Designing a minibinder against the bacterial ribonuclease P protein

The target is the protein component of bacterial ribonuclease P.

Target sequence: MIEALSGRRTFERLRAEGMRRGRGPLRLVSRPAPAHNPTQSARIGFSISRKVGNAVQRNRIRRRIRATLQDISRQTPSILPPGDYLFRVTSKIEHWSPSELRAIVSELLSPSAMSGAKP

Starting binder sequence: PTEAEFVAFVERKVGPVDAEERRDIETFFRRYTRRHGNAALDELFVRFLEAMARKAAREGLFQED

The two are predicted to dock like this:
Amino acid sequence: MIEALSGRRTFERLRAEGMRRGRGPLRLVSRPAPAHNPTQSARIGFSISRKVGNAVQRNRIRRRIRATLQDISRQTPSILPPGDYLFRVTSKIEHWSPSELRAIVSELLSPSAMSGAKP
Amino acid sequence: PTEAEFVAFVERKVGPVDAEERRDIETFFRRYTRRHGNAALDELFVRFLEAMARKAAREGLFQED
Repeated sequence: MIEALSGRRTFERLRAEGMRRGRGPLRLVSRPAPAHNPTQSARIGFSISRKVGNAVQRNRIRRRIRATLQDISRQTPSILPPGDYLFRVTSKIEHWSPSELRAIVSELLSPSAMSGAKP
Repeated sequence: PTEAEFVAFVERKVGPVDAEERRDIETFFRRYTRRHGNAALDELFVRFLEAMARKAAREGLFQED
């Protein structure tokens, strides 16, 4: 289902080769799971700027995005297919309501964003 | 300081906490004070932030800057 993205090499490959989208301070880099390994989960990683706050404040943002992804995945599993996903947060977003966050995350995952998948 | 005083201290620093955050604070306080003894609130907070950073790394948080 949803797992934590782990491994420095995986992170670096995602950064180098991933498809990028963004809405203001929230950005997404993604790569689909390779066909020869089709049973992988969606692996979710985060890069949250120190400008956002201390470790508790950054963990809040991570947990909010993860919970939003879990909700979206339960309702529409096809929007979050297996693959690697890095959510980047470049500045404070705590003023976003839960509905605003969900809308933006859904937009970043939209089929149009996924249609140009790159290797 | 007591566990309740530490929870309140964290809330003054980061705002009201949810149930998961409260559990993290309480778990940290009990574990840390059992192993190292009690400490001043500001020292406890620094150590708590370190613990939360280690948890975040295990849960997919990467540093870029």

The structures and outcomes here are computed rather than measured, so read every effect on binding as a prediction.

Step 1. With L49Q + L61E, predicted affinity rises sharply over the starting design. In the binder's C-terminal loop, E61 keeps the leucine's packing against target F46 and I48 and adds salt bridges to target R58 and R62. In helix 3, Q49 only grazes target N54 and V56, where L49 packed. Pairing an acid with these arginines is the likely benefit, although the two substitutions are not tested apart. This variant becomes the reference, the best design so far, on which further substitutions are made.

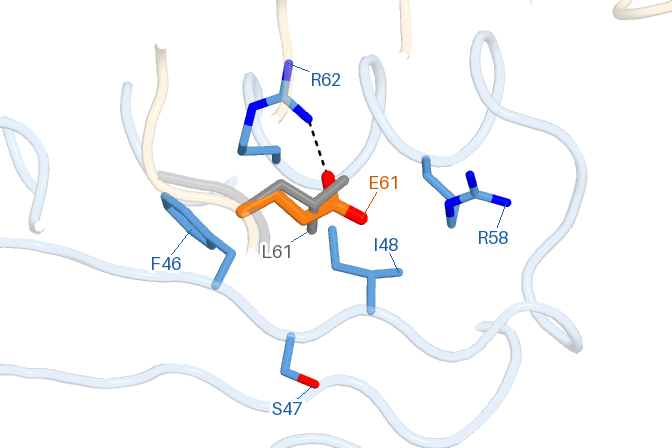
L61E, with the old side chain in gray, the new one in orange and target F46, S47, I48, R58 and R62 in blue. Dashes in these pictures mark polar contacts in a single prediction; the text counts only contacts that most of the models share.

Step 2. E20N + K55R + E59V scores far below the reference. N20, in binder helix 2, loses the salt bridge to target R63, and V59, in helix 3, loses those to target R62 and R66. Binder R55 also puts a positive charge near target R63. All three substitutions make the binder less negative, which probably suits this arginine-rich surface poorly.

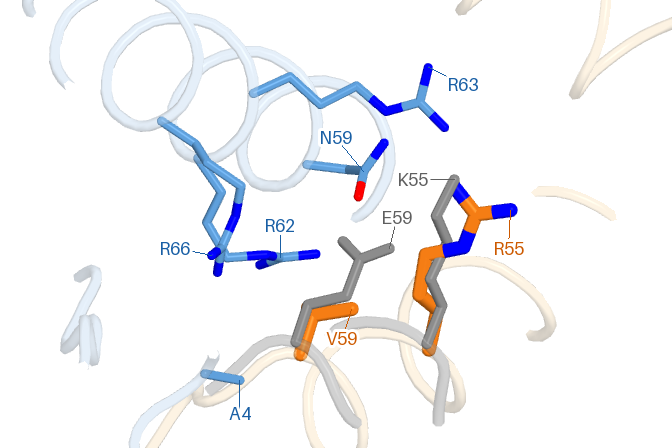
E59V and K55R beside target N59, R62, R63 and R66.

Step 3. The predicted effect of A53D + A56G is positive. In binder helix 3, A53 only brushed target A55, whereas D53 forms a salt bridge with target R58. G56, like the alanine before it, makes little contact with target R62. The added charge pair is a plausible cause, though the smaller residue at position 56 may contribute. Both substitutions enter the reference.

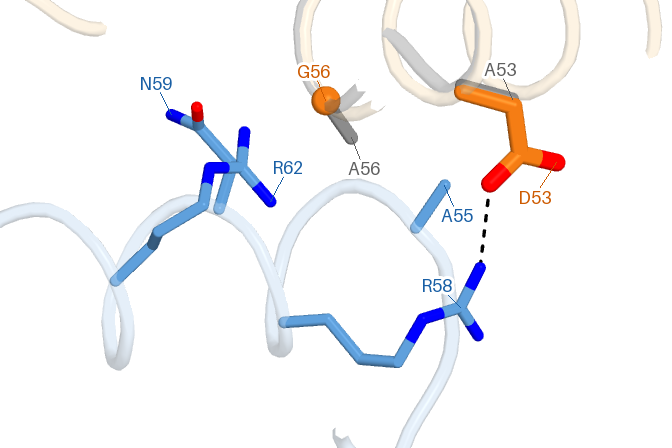
A53D and A56G with target A55, R58, N59 and R62.

Step 4. G56Q + Q63W + E64D underperforms in silico by a wide margin. In the binder's loop, W63 trades hydrogen bonds with target R8 and R50 for packing against target L14, R15 and L86. The shorter D64 loses the glutamate's salt bridges to target R15 and R88, while Q56 makes only glancing contacts. The pose shifts, breaking the backbone bond between binder G60 and target F46, along with the salt bridges of binder E61. The new packing apparently cannot repay these losses.

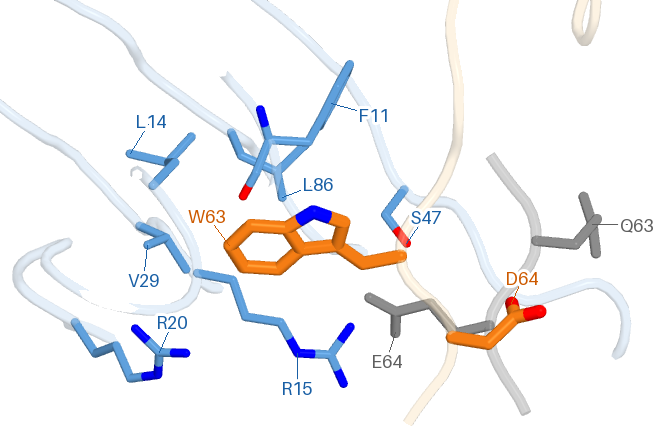
Q63W and E64D near target F11, L14, R15, S47 and L86, with the old binder laid onto the new pose.

Step 5. Predicted affinity falls steeply with E21L + F48L. In the reference, E21 of helix 2 lies against target R60 and R63 and forms a salt bridge with the former, while F48 of helix 3 rests on target V56. The variant cannot be placed reliably on the target, so its contacts are unknown. Losing the charge, the aromatic ring or both could be responsible.

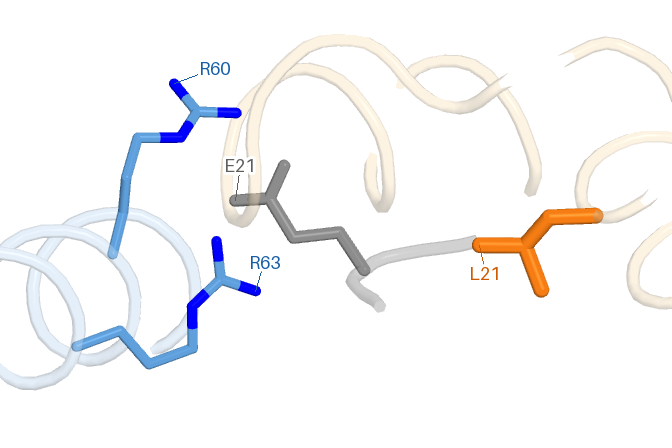
E21L beside target R60 and R63, with the variant laid onto the earlier design's pose.

Step 6. G56Y + Q63S is expected to reduce affinity greatly. The tyrosine packs against target A55, N59 and R62, far more contact than the glycine made, but S63 gives up the hydrogen bonds to target R8 and R50. Binder E61 also loses its salt bridge to target R58, and binder E64 its bridge to target R15. Bulk at position 56 may disturb how the neighboring loop sits, though the serine's share is unresolved.

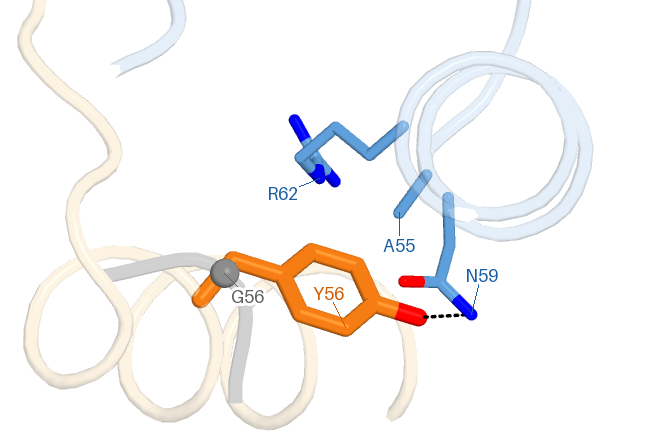
G56Y with target A55, N59 and R62.

Step 7. For E21D + E61F + F62P, the predicted effect is strongly negative. No trustworthy pose emerges, leaving only the old contacts as clues. Binder E21 paired with target R60, E61 paired with target R58 and R62, and F62 shared a backbone hydrogen bond with target F46. Aspartate has less reach, phenylalanine has no charge, and proline restricts the backbone and lacks an amide hydrogen, so any of the three might do harm.

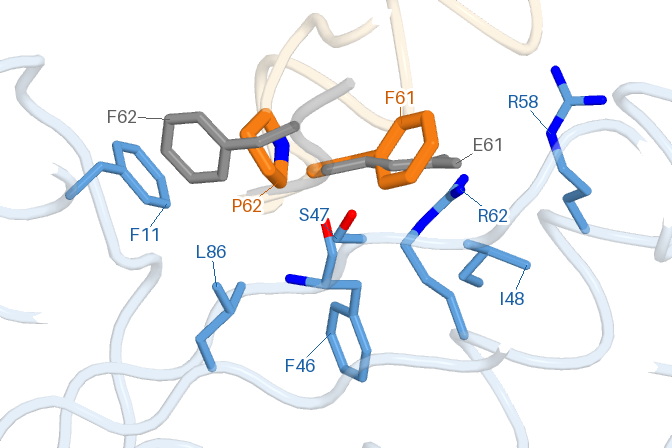
F62P and E61F among target F11, F46, I48, R58 and R62.

Step 8. D53W + E59D scores far below the reference. Binder W53 forfeits the salt bridge to target R58 and, despite its size, hardly touches the target. D59 still pairs with target R62 but loses the salt bridge to target R66. Weaker charge pairing along helix 3 is a reasonable explanation, even though binder E21 gains a bridge to target R63.

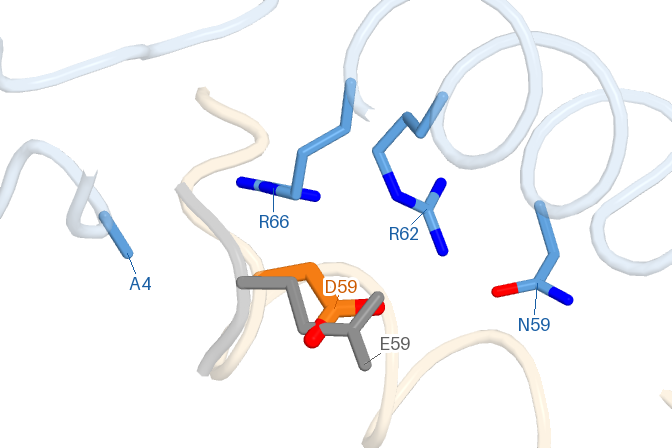
E59D alongside target A4, N59, R62 and R66.

Step 9. R58A + F62I + Q63D leaves predicted affinity about unchanged. Binder position 58, in helix 3, only skims target A4 in either form. I62 gives up the phenylalanine's packing against target L5, S6 and G7, but keeps target F11, adds target L86 and retains the backbone bond to target F46. D63 loses the glutamine's hydrogen bonds, suggesting that these are dispensable or offset here. The reference stays as it is.

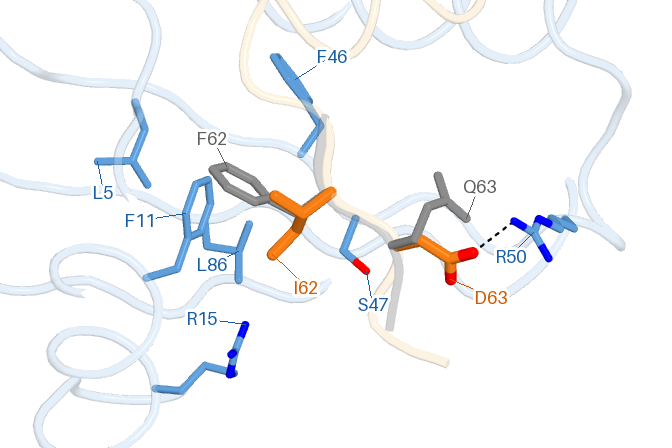
F62I and Q63D with target L5, F11, F46, R50 and L86.

Step 10. Q49M + E61Q scores roughly level with the reference. Binder position 49 moves its packing from target N54 to V56. Q61 cannot form the glutamate's salt bridges, but it hydrogen-bonds to target R62 and the backbone of target I48. A neutral polar group thus seems able to stand in for the acid, unless the methionine masks a loss. Neither substitution is kept.

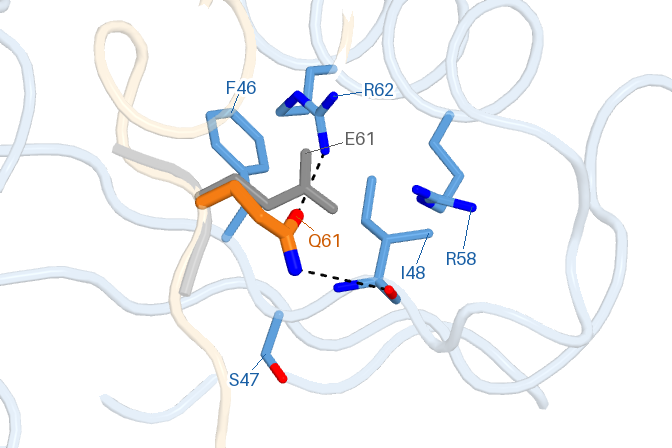
E61Q near target F46, S47, I48, R58 and R62.

Step 11. With E59Y + F62L, predicted affinity falls a long way. Y59 lies against target R66 but lacks the glutamate's salt bridges to target R62 and R66, and binder E61 loses its bridge to target R58. L62 makes the same contacts as the isoleucine tolerated in step 9. That comparison points to the lost acid at position 59 as the likelier cause.

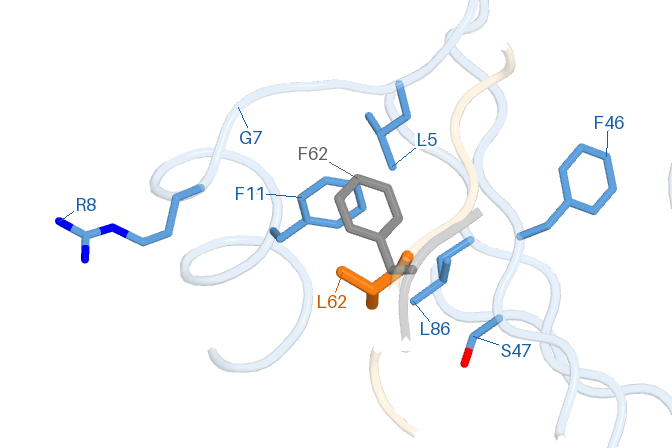
F62L among target L5, G7, F11, F46 and L86.

Step 12. F45W + F62I + Q63N outperforms the reference in silico. In helix 3, the larger W45 ring packs against target N54 and V56, which F45 scarcely reached. I62 keeps the contact with target F11 and the backbone bond to target F46. N63 rests on target R50 in place of the glutamine's hydrogen bonds, and binder D65 gains packing and a hydrogen bond with that same residue. Since F62I was also part of the neutral step 9, the gain may come from the tryptophan or the rearranged tail. All three substitutions are carried into the new reference.

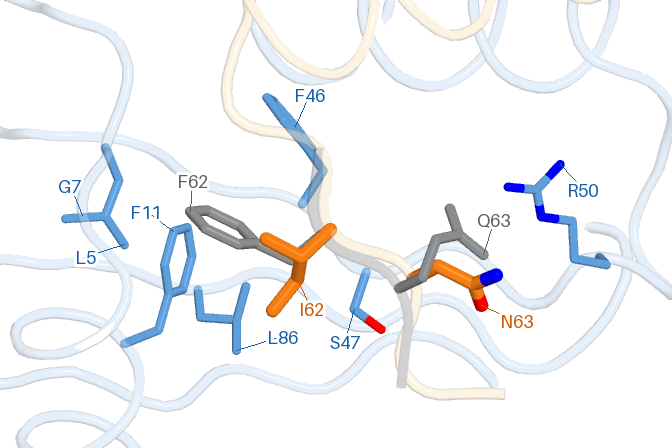
F62I and Q63N with target L5, F11, F46, S47 and R50.

Step 13. V14L + E61F has a large negative predicted effect. In helix 1, L14 still packs against target V56 and Q57 but loses the valine's contacts with target R60. F61 surrenders the salt bridges to target R58 and R62 and only grazes target F11, F46 and S47. Unlike the glutamine of step 10, the ring offers no hydrogen bonds in exchange, which probably explains part of the drop.

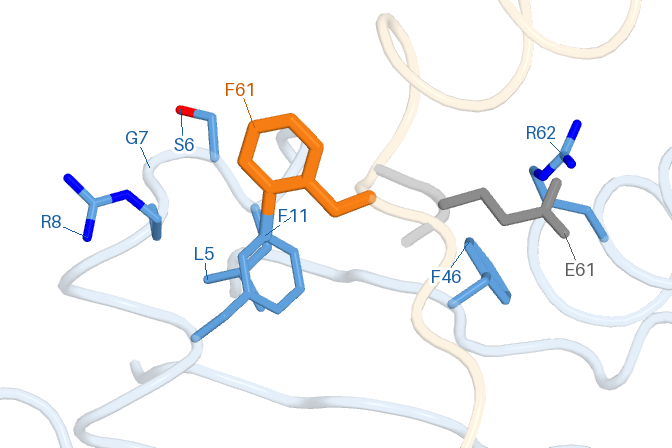
E61F beside target L5, R8, F11, F46 and R62.

Step 14. The predicted effect of K13R + D65E is essentially neutral. In binder helix 1, arginine makes as little contact with target Q57 as lysine did. At the C-terminus, E65 keeps the aspartate's contacts with target S49 and R50 and adds a hydrogen bond to the serine. Elsewhere, binder E59 gains a salt bridge to target R66 while binder W45 slips off target V56. Gains and losses appear to cancel, and the reference is retained.

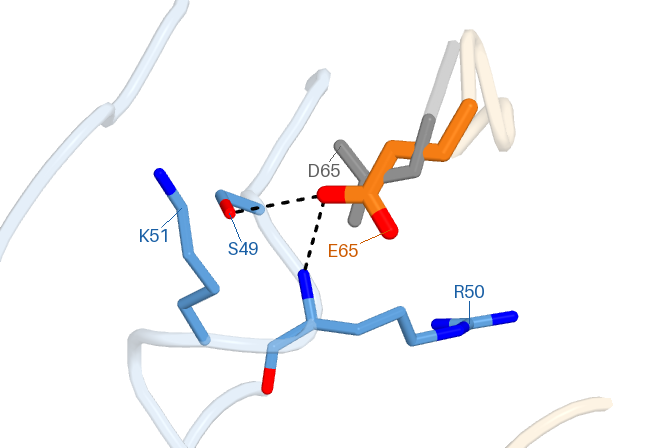
D65E with target S49, R50 and K51.

Step 15. E59P + E61L + D65E underperforms badly in silico. P59 loses the salt bridge to target R62 and the backbone bond to target R66, and proline may also distort the end of helix 3. L61 preserves packing against target F46 and R62 but forms no salt bridges. E65 pairs with target R50 and was tolerated in step 14, so the loss most likely arises at binder positions 59 and 61.

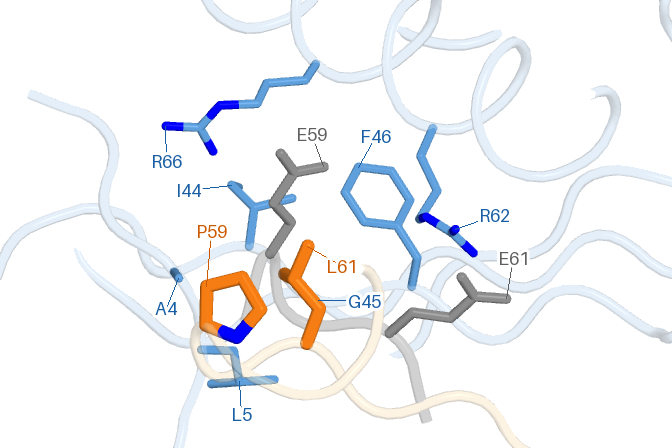
E61L and E59P near target A4, L5, F46, R62 and R66.

Step 16. G56K + R58E is expected to reduce affinity sharply. Where the glycine hardly touched the target, K56 hydrogen-bonds to target N59 and packs against target R62, but it brings a positive charge close to target R66. Binder E59 loses its bonds to both arginines. Binder E58 finds no stable partner, and the arginine it replaces had only a marginal one. Crowding and repulsion from the lysine are the probable causes, and the variant is set aside.

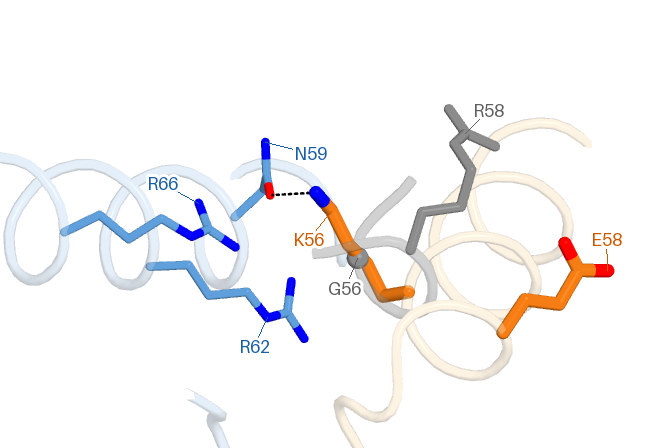
G56K and R58E beside target N59, R62 and R66.

The best design overall is the reference from step 12, which carries F45W + L49Q + A53D + A56G + L61E + F62I + Q63N. Its predicted affinity is far above that of the starting design, and its interface is modeled with confidence.

Final binder sequence: PTEAEFVAFVERKVGPVDAEERRDIETFFRRYTRRHGNAALDELWVRFQEAMDRKGAREGEINED

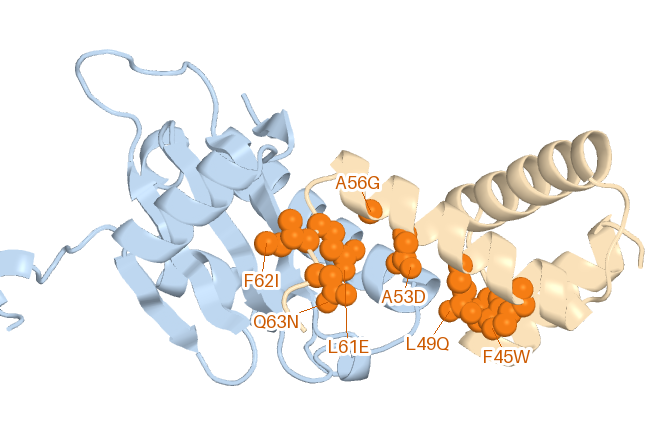
The final complex, with the target in pale blue, the binder in pale orange and the side chains that differ from the start as orange spheres.

The predictions favor, above all, acidic side chains placed to meet the target's arginines. Binder D18, E20 and E21 engage target R63, with E21 also reaching target R60. Binder D53 pairs with target R50 and R58, E59 with target R62, E61 with target R58 and R62, and E64 with target R15 and R88. Glutamate is preferred at 59 and 64, where even aspartate appears only in poorly scoring variants. Position 61 favors glutamate but seems to accept glutamine.

Packing and backbone bonds complete the modeled interface. Binder V14, W45, F48 and M52 supply nonpolar side chains around target N54, A55 and V56. The backbone of binder G60 and I62 hydrogen-bonds to that of target F46, and either isoleucine or phenylalanine at 62 covers target F11. The polar tail residues N63 and D65 lie against target R50.

The predictions disfavor bulky or positive residues at binder position 56, nonpolar replacements for the interface acids, proline at 59 or 62, and large rings that gain packing at the cost of salt bridges. Because every step combines substitutions, these preferences for individual positions remain inferences.